Biochemist: The target is an insertion element IS402-like domain-containing protein from Lactobacillaceae, possibly just one domain of it: MIGYPSDITRQQFELIRPDLEAVRQRTRPRQVDLYEIFNAVLYILRTGSQWRQLPHDFPKWQTAYGYFRRWSEPIDEVGHSQLDLILKKLSIKADYAWVVRHPLHSSF

The starting design is a 70-residue minibinder: NEEIQRLAEKAENDGDQEAYEKYVELLAEENKKLMEEGDDDDKVSKEELKKDIRNMSAKFGPLGVLRMIL

Predicted complex (target, then binder):
């Protein structure tokens, strides 16, 4: 059983692993399990927790945050990222209620 | 911390572009310090962090991004 409600299974992860690996990569190899990183990202997005409060049974929060930033880089003129497309593929509703309720608009 | 939050509030609530630019600058500096405390694998420039903060702020709002990072 997966450890957190936000986790996906490894089978689900394998469907989107190539898409994540296609995002720009560091020049130095890392010894990190991208499955655990992705689940850490989902945990933060789902819970609205601070990155520094990421549970310690995940990879280091700095590492997970670094991948999140790279995966969130816009890939089109609308501003969609590879991460956005992947969440849509997995039919994961990105519930950012604590954030999305306040869009960056000056008007009404 | 308090100053950055005030700037984020002005940027989000009032559309204050000057406050937004200061928010981005200050948050990027704090973000860089936090990244360097735990990881020496890659040096992240302040300018790269500002770009990331702008992208996330457009999506989640300045206050949302602030809460995620600090």
């Amino acid at each position: 059983m997966i450890g957190y409600p936000s986790d996906i299974t490894r089978q689900q992860f394998e469907l989107i692993r190539p898409d994540l690996e296609a995002v720009r990569q560091r020049t130095r190899p890392r010894q990190v399990d991208l499955y655990e990183i992705f689940n850490a990202v989902l945990y933060i997005l789902r819970t609205g927790s601070q990155w520094r409060q990421l549970p310690h049974d995940f990879p280091k929060w700095q590492t997970a945050y670094g991948y999140f930033r790279r995966w969130s880089e816009p890939i089109d003129e609308v501003g969609h990222s590879q991460l956005d497309l992947i969440l849509k593929k997995l039919s994961i509703k990105a519930d950012y209620a604590w954030v999305v309720r306040h869009p960056l608009h000056s008007s009404f | 911390n308090e100053e950055i939050q005030r700037l984020a509030e002005k940027a989000e609530n009032d559309g204050d572009q000057e406050a937004y630019e200061k928010y981005v600058e200050l948050l990027a500096e704090e973000n860089k310090k936090l990244m360097e405390e735990g990881d020496d694998d890659d040096k992240v420039s302040k300018e790269e962090l500002k770009k990331d903060i702008r992208n996330m702020s457009a999506k989640f709002g300045p206050l949302g991004v602030l809460r995620m990072i600090l």

How does it sit?

Structural biologist: Every structure and binding effect here is computed, not measured. The binder's second and third helices lie against target Trp61, Tyr65, Phe68 and Arg69, the acidic loop between them faces target Arg26 and Arg30, and its tail forms backbone hydrogen bonds with target Gln50, Trp51 and Arg52.

Biochemist: Take D39P/K59G. Binder Asp39, in that loop, grazes target Arg30 and Lys60, while Lys59 in helix 3 forms a salt bridge with target Asp84. Which way does binding move?

Structural biologist: Downward, by prediction, so we keep the starting design as our template, the best so far. No reliable pose emerges. Glycine forfeits the bridge and proline constrains the loop; either could be responsible.

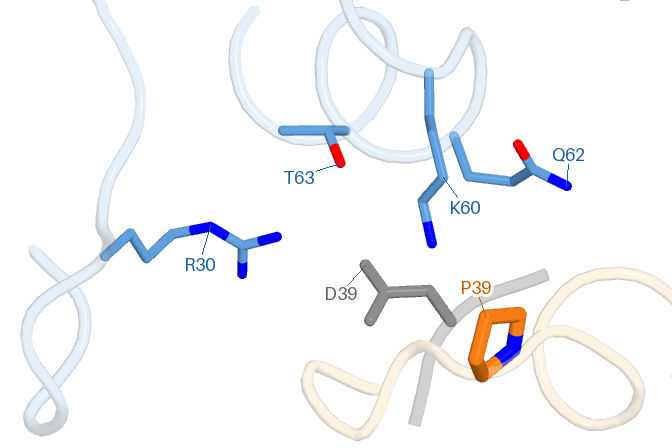
D39P overlaid on the template's pose near target Arg30 and Lys60, with the old side chain gray, the new one orange and target residues blue. Throughout, dashed lines are the polar contacts of just the one model drawn; a bond that most other predictions lack is treated as absent in the text.

Biochemist: Asn31 in helix 2 packs against target Tyr65 and hydrogen-bonds to it. Asp52 in helix 3 rests on target Arg69, pairing with its charge. What does N31L/D52S do?

Structural biologist: It leaves predicted binding about unchanged, and the template stays. Both new residues keep the packing without the polar bonds, which therefore seem dispensable.

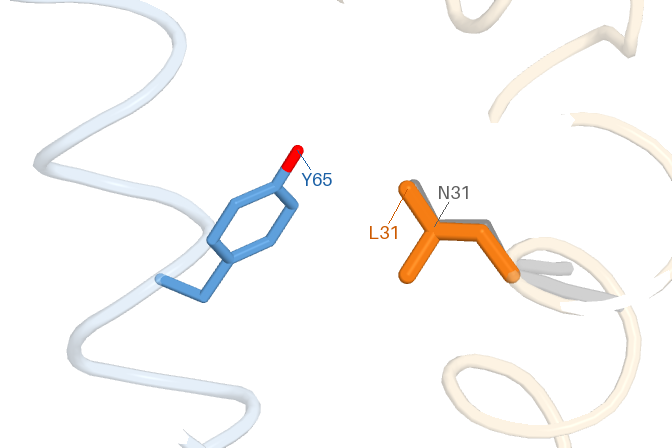
N31L beside target Tyr65.

Biochemist: Loop residue Asp42 pairs with target Arg26, and Gly64 in helix 4 just brushes target Trp98. Is weaker binding predicted for D42Q/G64W?

Structural biologist: No, comparable binding is predicted, so neither is kept. Gln42 has no stable partner, while Trp64 packs against target Leu45 and binder Met68 against target Trp51. Added packing may offset the lost bridge.

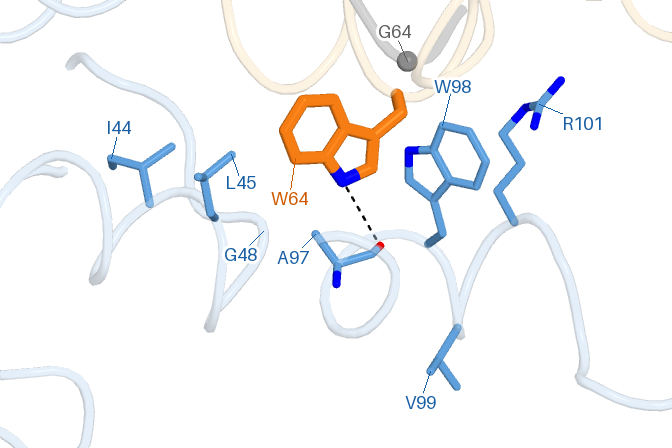
G64W near target Leu45 and Trp98.

Biochemist: D42E/M56Q changes that same partner of target Arg26, plus helix 3's Met56, which lies against target Phe68. Does the binder hold on differently?

Structural biologist: Yes, it is predicted to hold on better, and this becomes the template. The pose shifts, and the longer Glu42 reaches both target Arg26 and Arg70. Gln56 keeps the packing and adds a hydrogen bond to target Tyr65. Either gain could explain it.

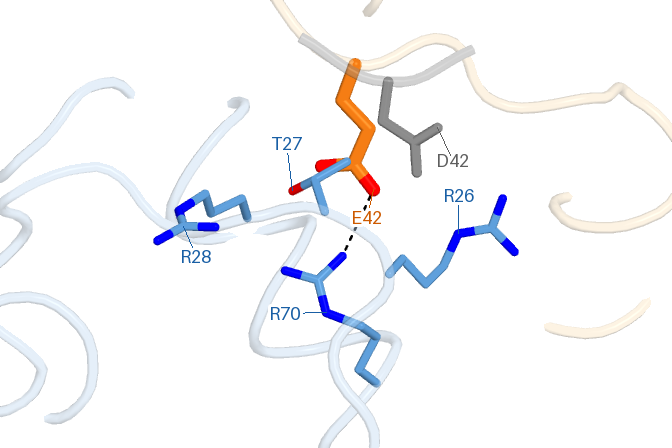
D42E with target Arg26 and Arg70.

Biochemist: Loop residue Asp41 packs and pairs with target Arg30, and Glu42 bridges target Arg26 and Arg70. True or false: D41S/E42R weakens predicted binding?

Structural biologist: True, it is predicted to be far weaker, with no dependable pose. Removing two acids and adding a positive charge probably turns attraction to this basic patch into repulsion.

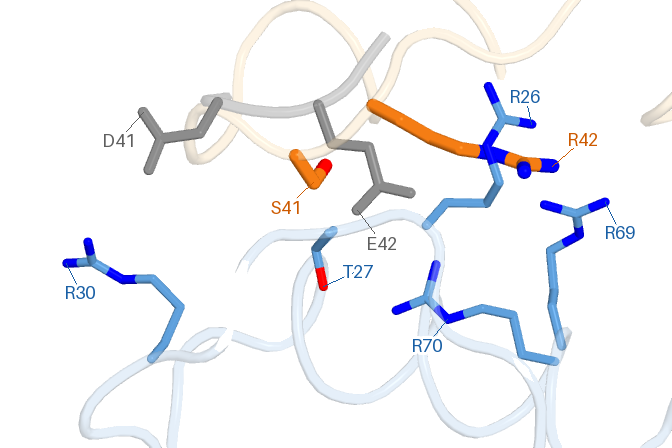
E42R and D41S near target Arg26, Arg30 and Arg70.

Biochemist: Leu34 in helix 2 packs against target Arg52 and Trp61. Phe60 in helix 3 touches target Leu45 and Trp98, with a backbone hydrogen bond to target His102. Does L34A/F60L improve computed affinity?

Structural biologist: No, predicted affinity is much poorer, and the pose is uncertain. Both side chains shrink, presumably leaving gaps in the hydrophobic packing.

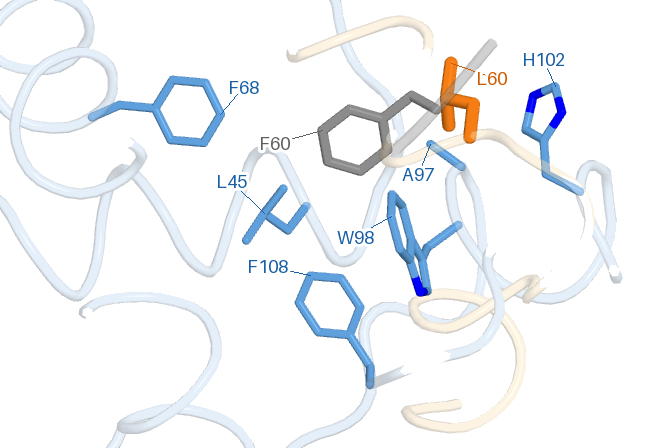
F60L overlaid on the template's pose near target Leu45, Trp98 and His102.

Biochemist: Gly64 has no steady partner in this template. Which direction does binding take with G64R?

Structural biologist: Upward in the prediction, and we carry it forward. Arg64 hydrogen-bonds to the backbone of target Leu45, the pose shifts, and binder Glu48 pairs with target Arg69. This lone mutation earns the credit, perhaps because arginine supplies a long-reaching donor.

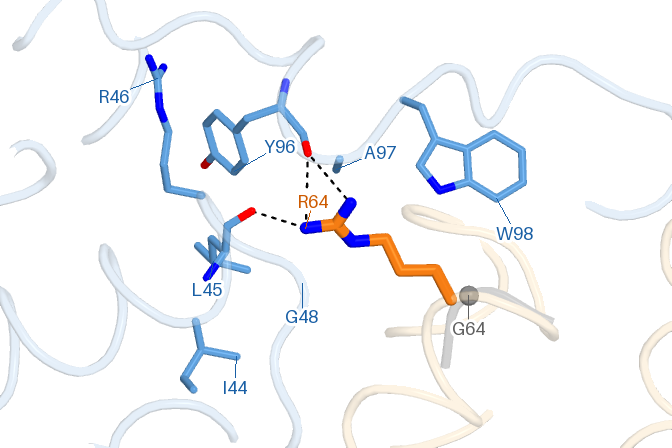
G64R beside target Leu45 and Trp98.

Biochemist: Ala11 in helix 1 makes no lasting target contact, and Asp39 only skims target Lys60. What does A11K/D39E do?

Structural biologist: It impairs modelled binding. Lys11 finds no partner. Glu39 pairs with target Lys60, but the pose moves and binder Glu42 loses target Arg26. The new bridge may cost a more useful one.

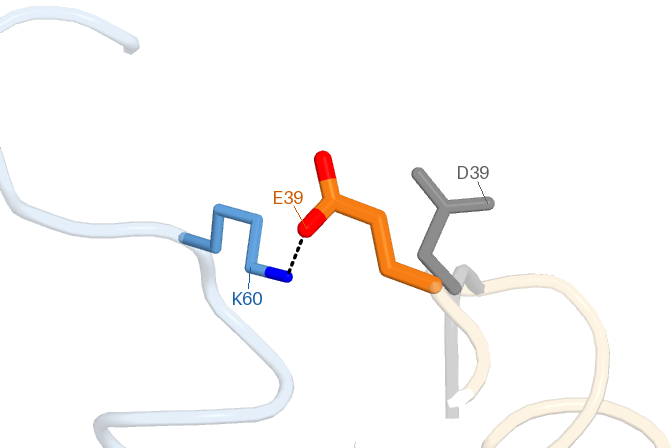
D39E beside target Lys60.

Biochemist: Asn31 still packs and hydrogen-bonds with target Tyr65, while loop residue Lys43 has no steady partner. Is weaker binding expected from N31L/K43R?

Structural biologist: No, better binding is expected, making this the template. Leu31 packs against target Tyr65, and Arg43 stays unpartnered. Binder Met35 gains target Gln62 as binder Leu49 leaves target Arg69. Leucine may suit the ring, but N31L brought no gain alongside D52S, so the cause is unclear.

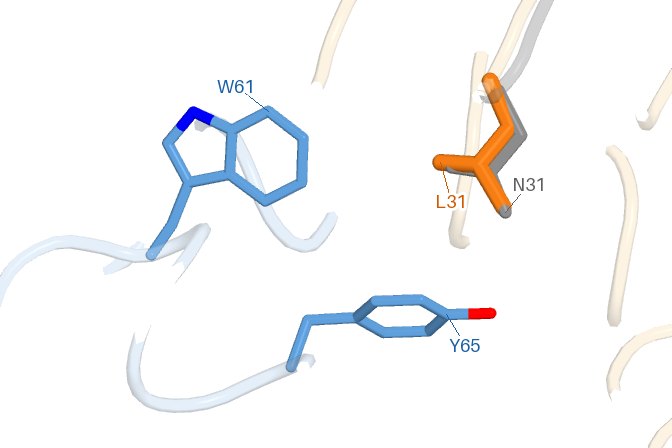
N31L near target Trp61 and Tyr65.

Biochemist: Arg67 in helix 4 grazes target Gln50, and the terminal Leu70 hydrogen-bonds through its backbone to target Gln50 and Arg52. Does R67K/L70D change the hold?

Structural biologist: Not really; the prediction is much the same, and so the template stands. Lys67 remains peripheral, and binder Asp41 loses its current bridge, to target Arg28. Asp70 keeps both backbone bonds, which apparently don't require leucine.

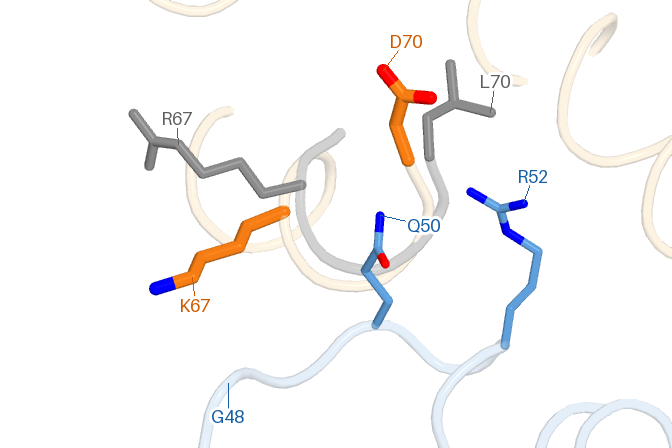
L70D and R67K near target Gly48, Gln50 and Arg52.

Biochemist: Glu37 in helix 2 brushes target Gln62. Lys59 pairs with target Asp84 and hydrogen-bonds to target Ser81. True or false: E37A/K59F is predicted to make a weaker binder?

Structural biologist: True, far weaker in the model. Ala37 has no steady contact. Phe59 packs against target Asp84, Trp98 and Arg101, with a backbone bond to the last, but a ring probably cannot replace the charge pair. Binder Asp41 and Glu42 also each lose a bridge.

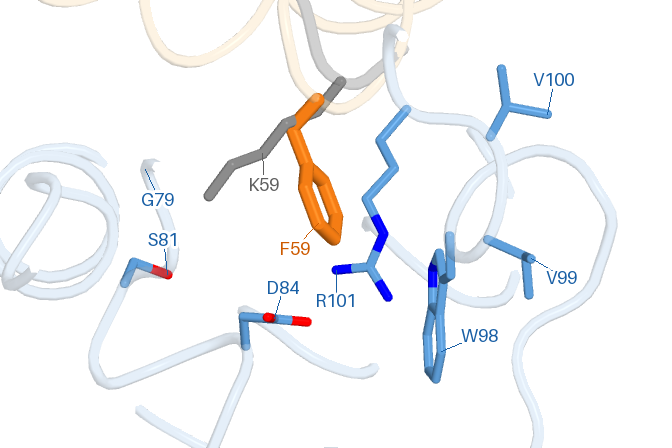
K59F among target Asp84, Trp98 and Arg101.

Biochemist: Leu34 lies against target Arg52 and Trp61, while Gln56 hydrogen-bonds to target Tyr65 and touches target Phe68. Does L34A/Q56F give better predicted affinity?

Structural biologist: No, computed affinity falls sharply. Ala34 keeps only target Trp61. Phe56 packs against target Tyr65, Phe68 and Ser72 without the hydrogen bond, and binder Met35 and Phe60 lose packing. Both L34A mutants fare badly, suggesting leucine's bulk matters, though neither isolates it.

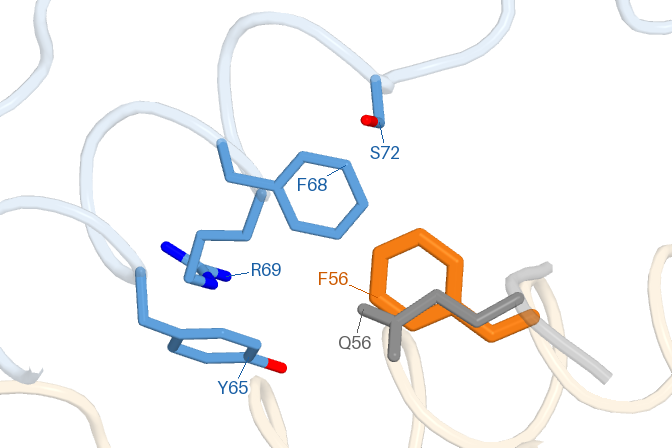
Q56F beside target Tyr65, Phe68 and Ser72.

Biochemist: With Asp39 skimming target Lys60 and Lys59 bonded to target Ser81 and Asp84, which way does D39E/K59E move binding?

Structural biologist: Predicted binding deteriorates. Glu39 again pairs with target Lys60, but Glu59 puts a negative charge beside target Asp84. That repulsion is a likely cause, although D39E also appeared in an earlier mutant predicted to be weaker.

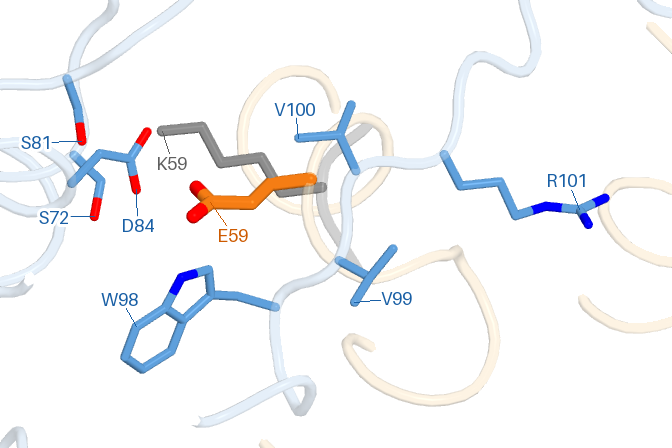
K59E near target Ser81 and Asp84.

Biochemist: Gln56 contacts target Tyr65 and Phe68, and Leu70's backbone holds target Gln50 and Arg52. What does Q56K/L70K do?

Structural biologist: It impairs binding in the model. Lys56 stays on target Phe68 but hydrogen-bonds to target Ser72 instead of Tyr65, and Lys70 keeps only the bond to target Arg52. The pose shifts, trading several contacts. Extra positive charge may sit poorly on this arginine-rich face.

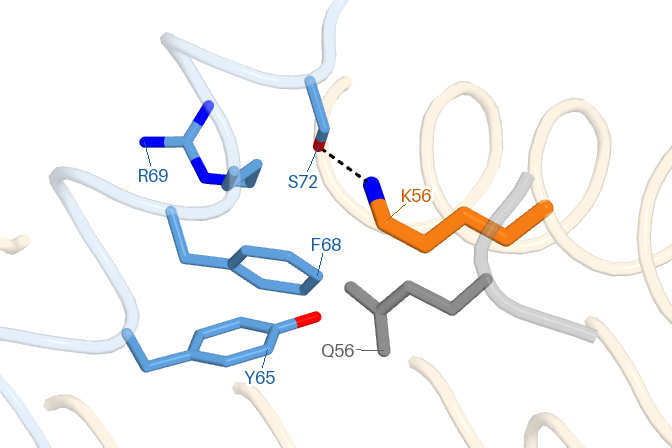
Q56K near target Tyr65, Phe68 and Ser72.

Biochemist: D39Q/K59W again replaces the light touch on target Lys60 and the partner of target Ser81 and Asp84. Is weaker binding predicted?

Structural biologist: Yes, weaker binding is predicted. Both new side chains make only glancing contacts, and binder Asp41 and Glu42 each lose a bridge. Every mutant replacing Lys59 does worse, which points to its charge, though each carries a second mutation.

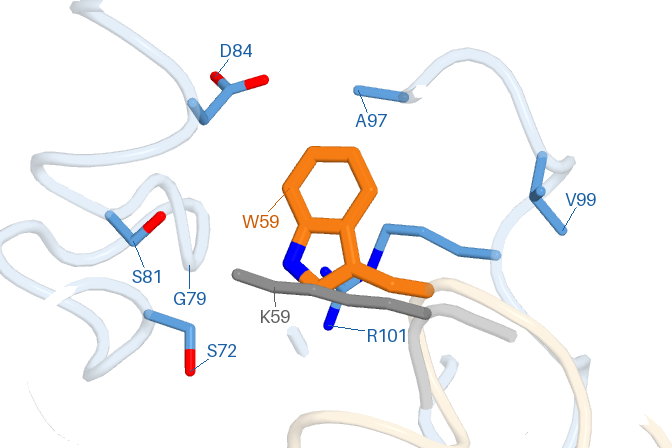
K59W near target Asp84, Val99 and Arg101.

Biochemist: Asp41 pairs with target Arg28, and Asp52 packs and pairs with target Arg69. Does the binder hold on differently with D41E/D52A?

Structural biologist: Yes, the predicted hold improves, and we keep both. Glu41 bridges target Arg30 and Lys60, while Ala52 still packs against target Arg69. Binder Glu42 gains packing on target Arg26, and binder Glu48 pairs with target Arg24. Glutamate's reach plausibly helps, though alanine may contribute.

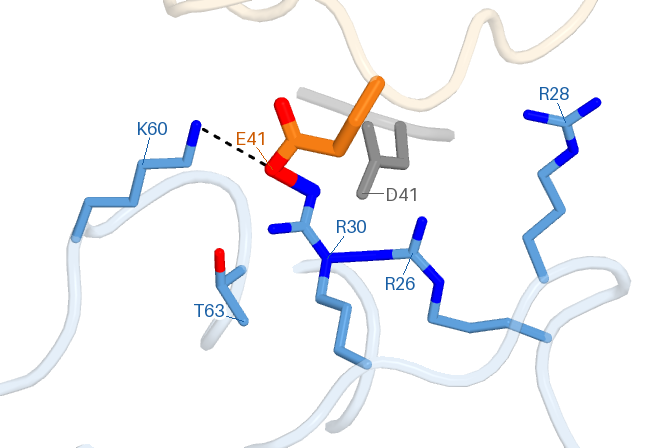
D41E among target Arg28, Arg30 and Lys60.

Biochemist: Which design comes out best overall?

Structural biologist: That last mutant, N31L/D41E/D42E/K43R/D52A/M56Q/G64R relative to the start. It is predicted to bind far better than the starting design, with a confidently modelled interface: NEEIQRLAEKAENDGDQEAYEKYVELLAEELKKLMEEGDDEERVSKEELKKAIRNQSAKFGPLRVLRMIL

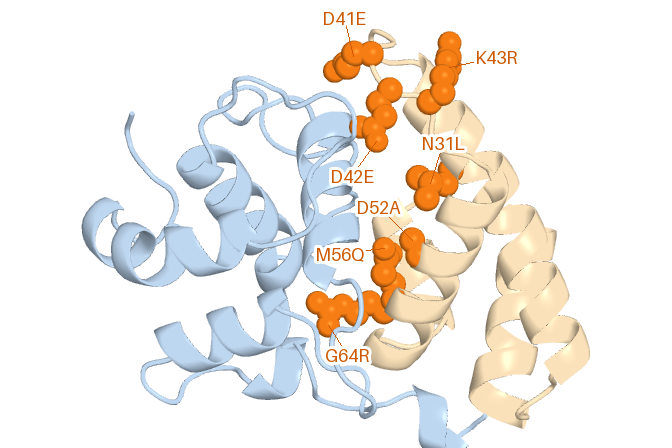
The final complex, with the target pale blue, the binder pale orange and side chains differing from the start as orange spheres.

Biochemist: So what does this target want from a binder?

Structural biologist: The predictions favor glutamates at binder positions 41, 42 and 48, facing target Arg24, Arg26, Arg30, Lys60, Arg69 and Arg70. They favor hydrophobic Leu31, Leu34 and Met35 around target Trp61 and Tyr65, and Phe60 against target Leu45. Gln56 offers both packing and a hydrogen bond to target Tyr65, Lys59 complements target Asp84, and position 52 can be small and neutral. Arginine is favored at 64, although its hydrogen bond is not evident in the final model. Binder residues 68 and 70 anchor the tail through backbone bonds.

The predictions argue against stripping the acids from 41 and 42, shrinking 34 and 60, replacing Lys59, or placing lysines at 56 and 70, though these warnings all rest on paired mutations. Nor does an added salt bridge guarantee a gain: both mutants with Glu39 make one, yet both are predicted to bind less well.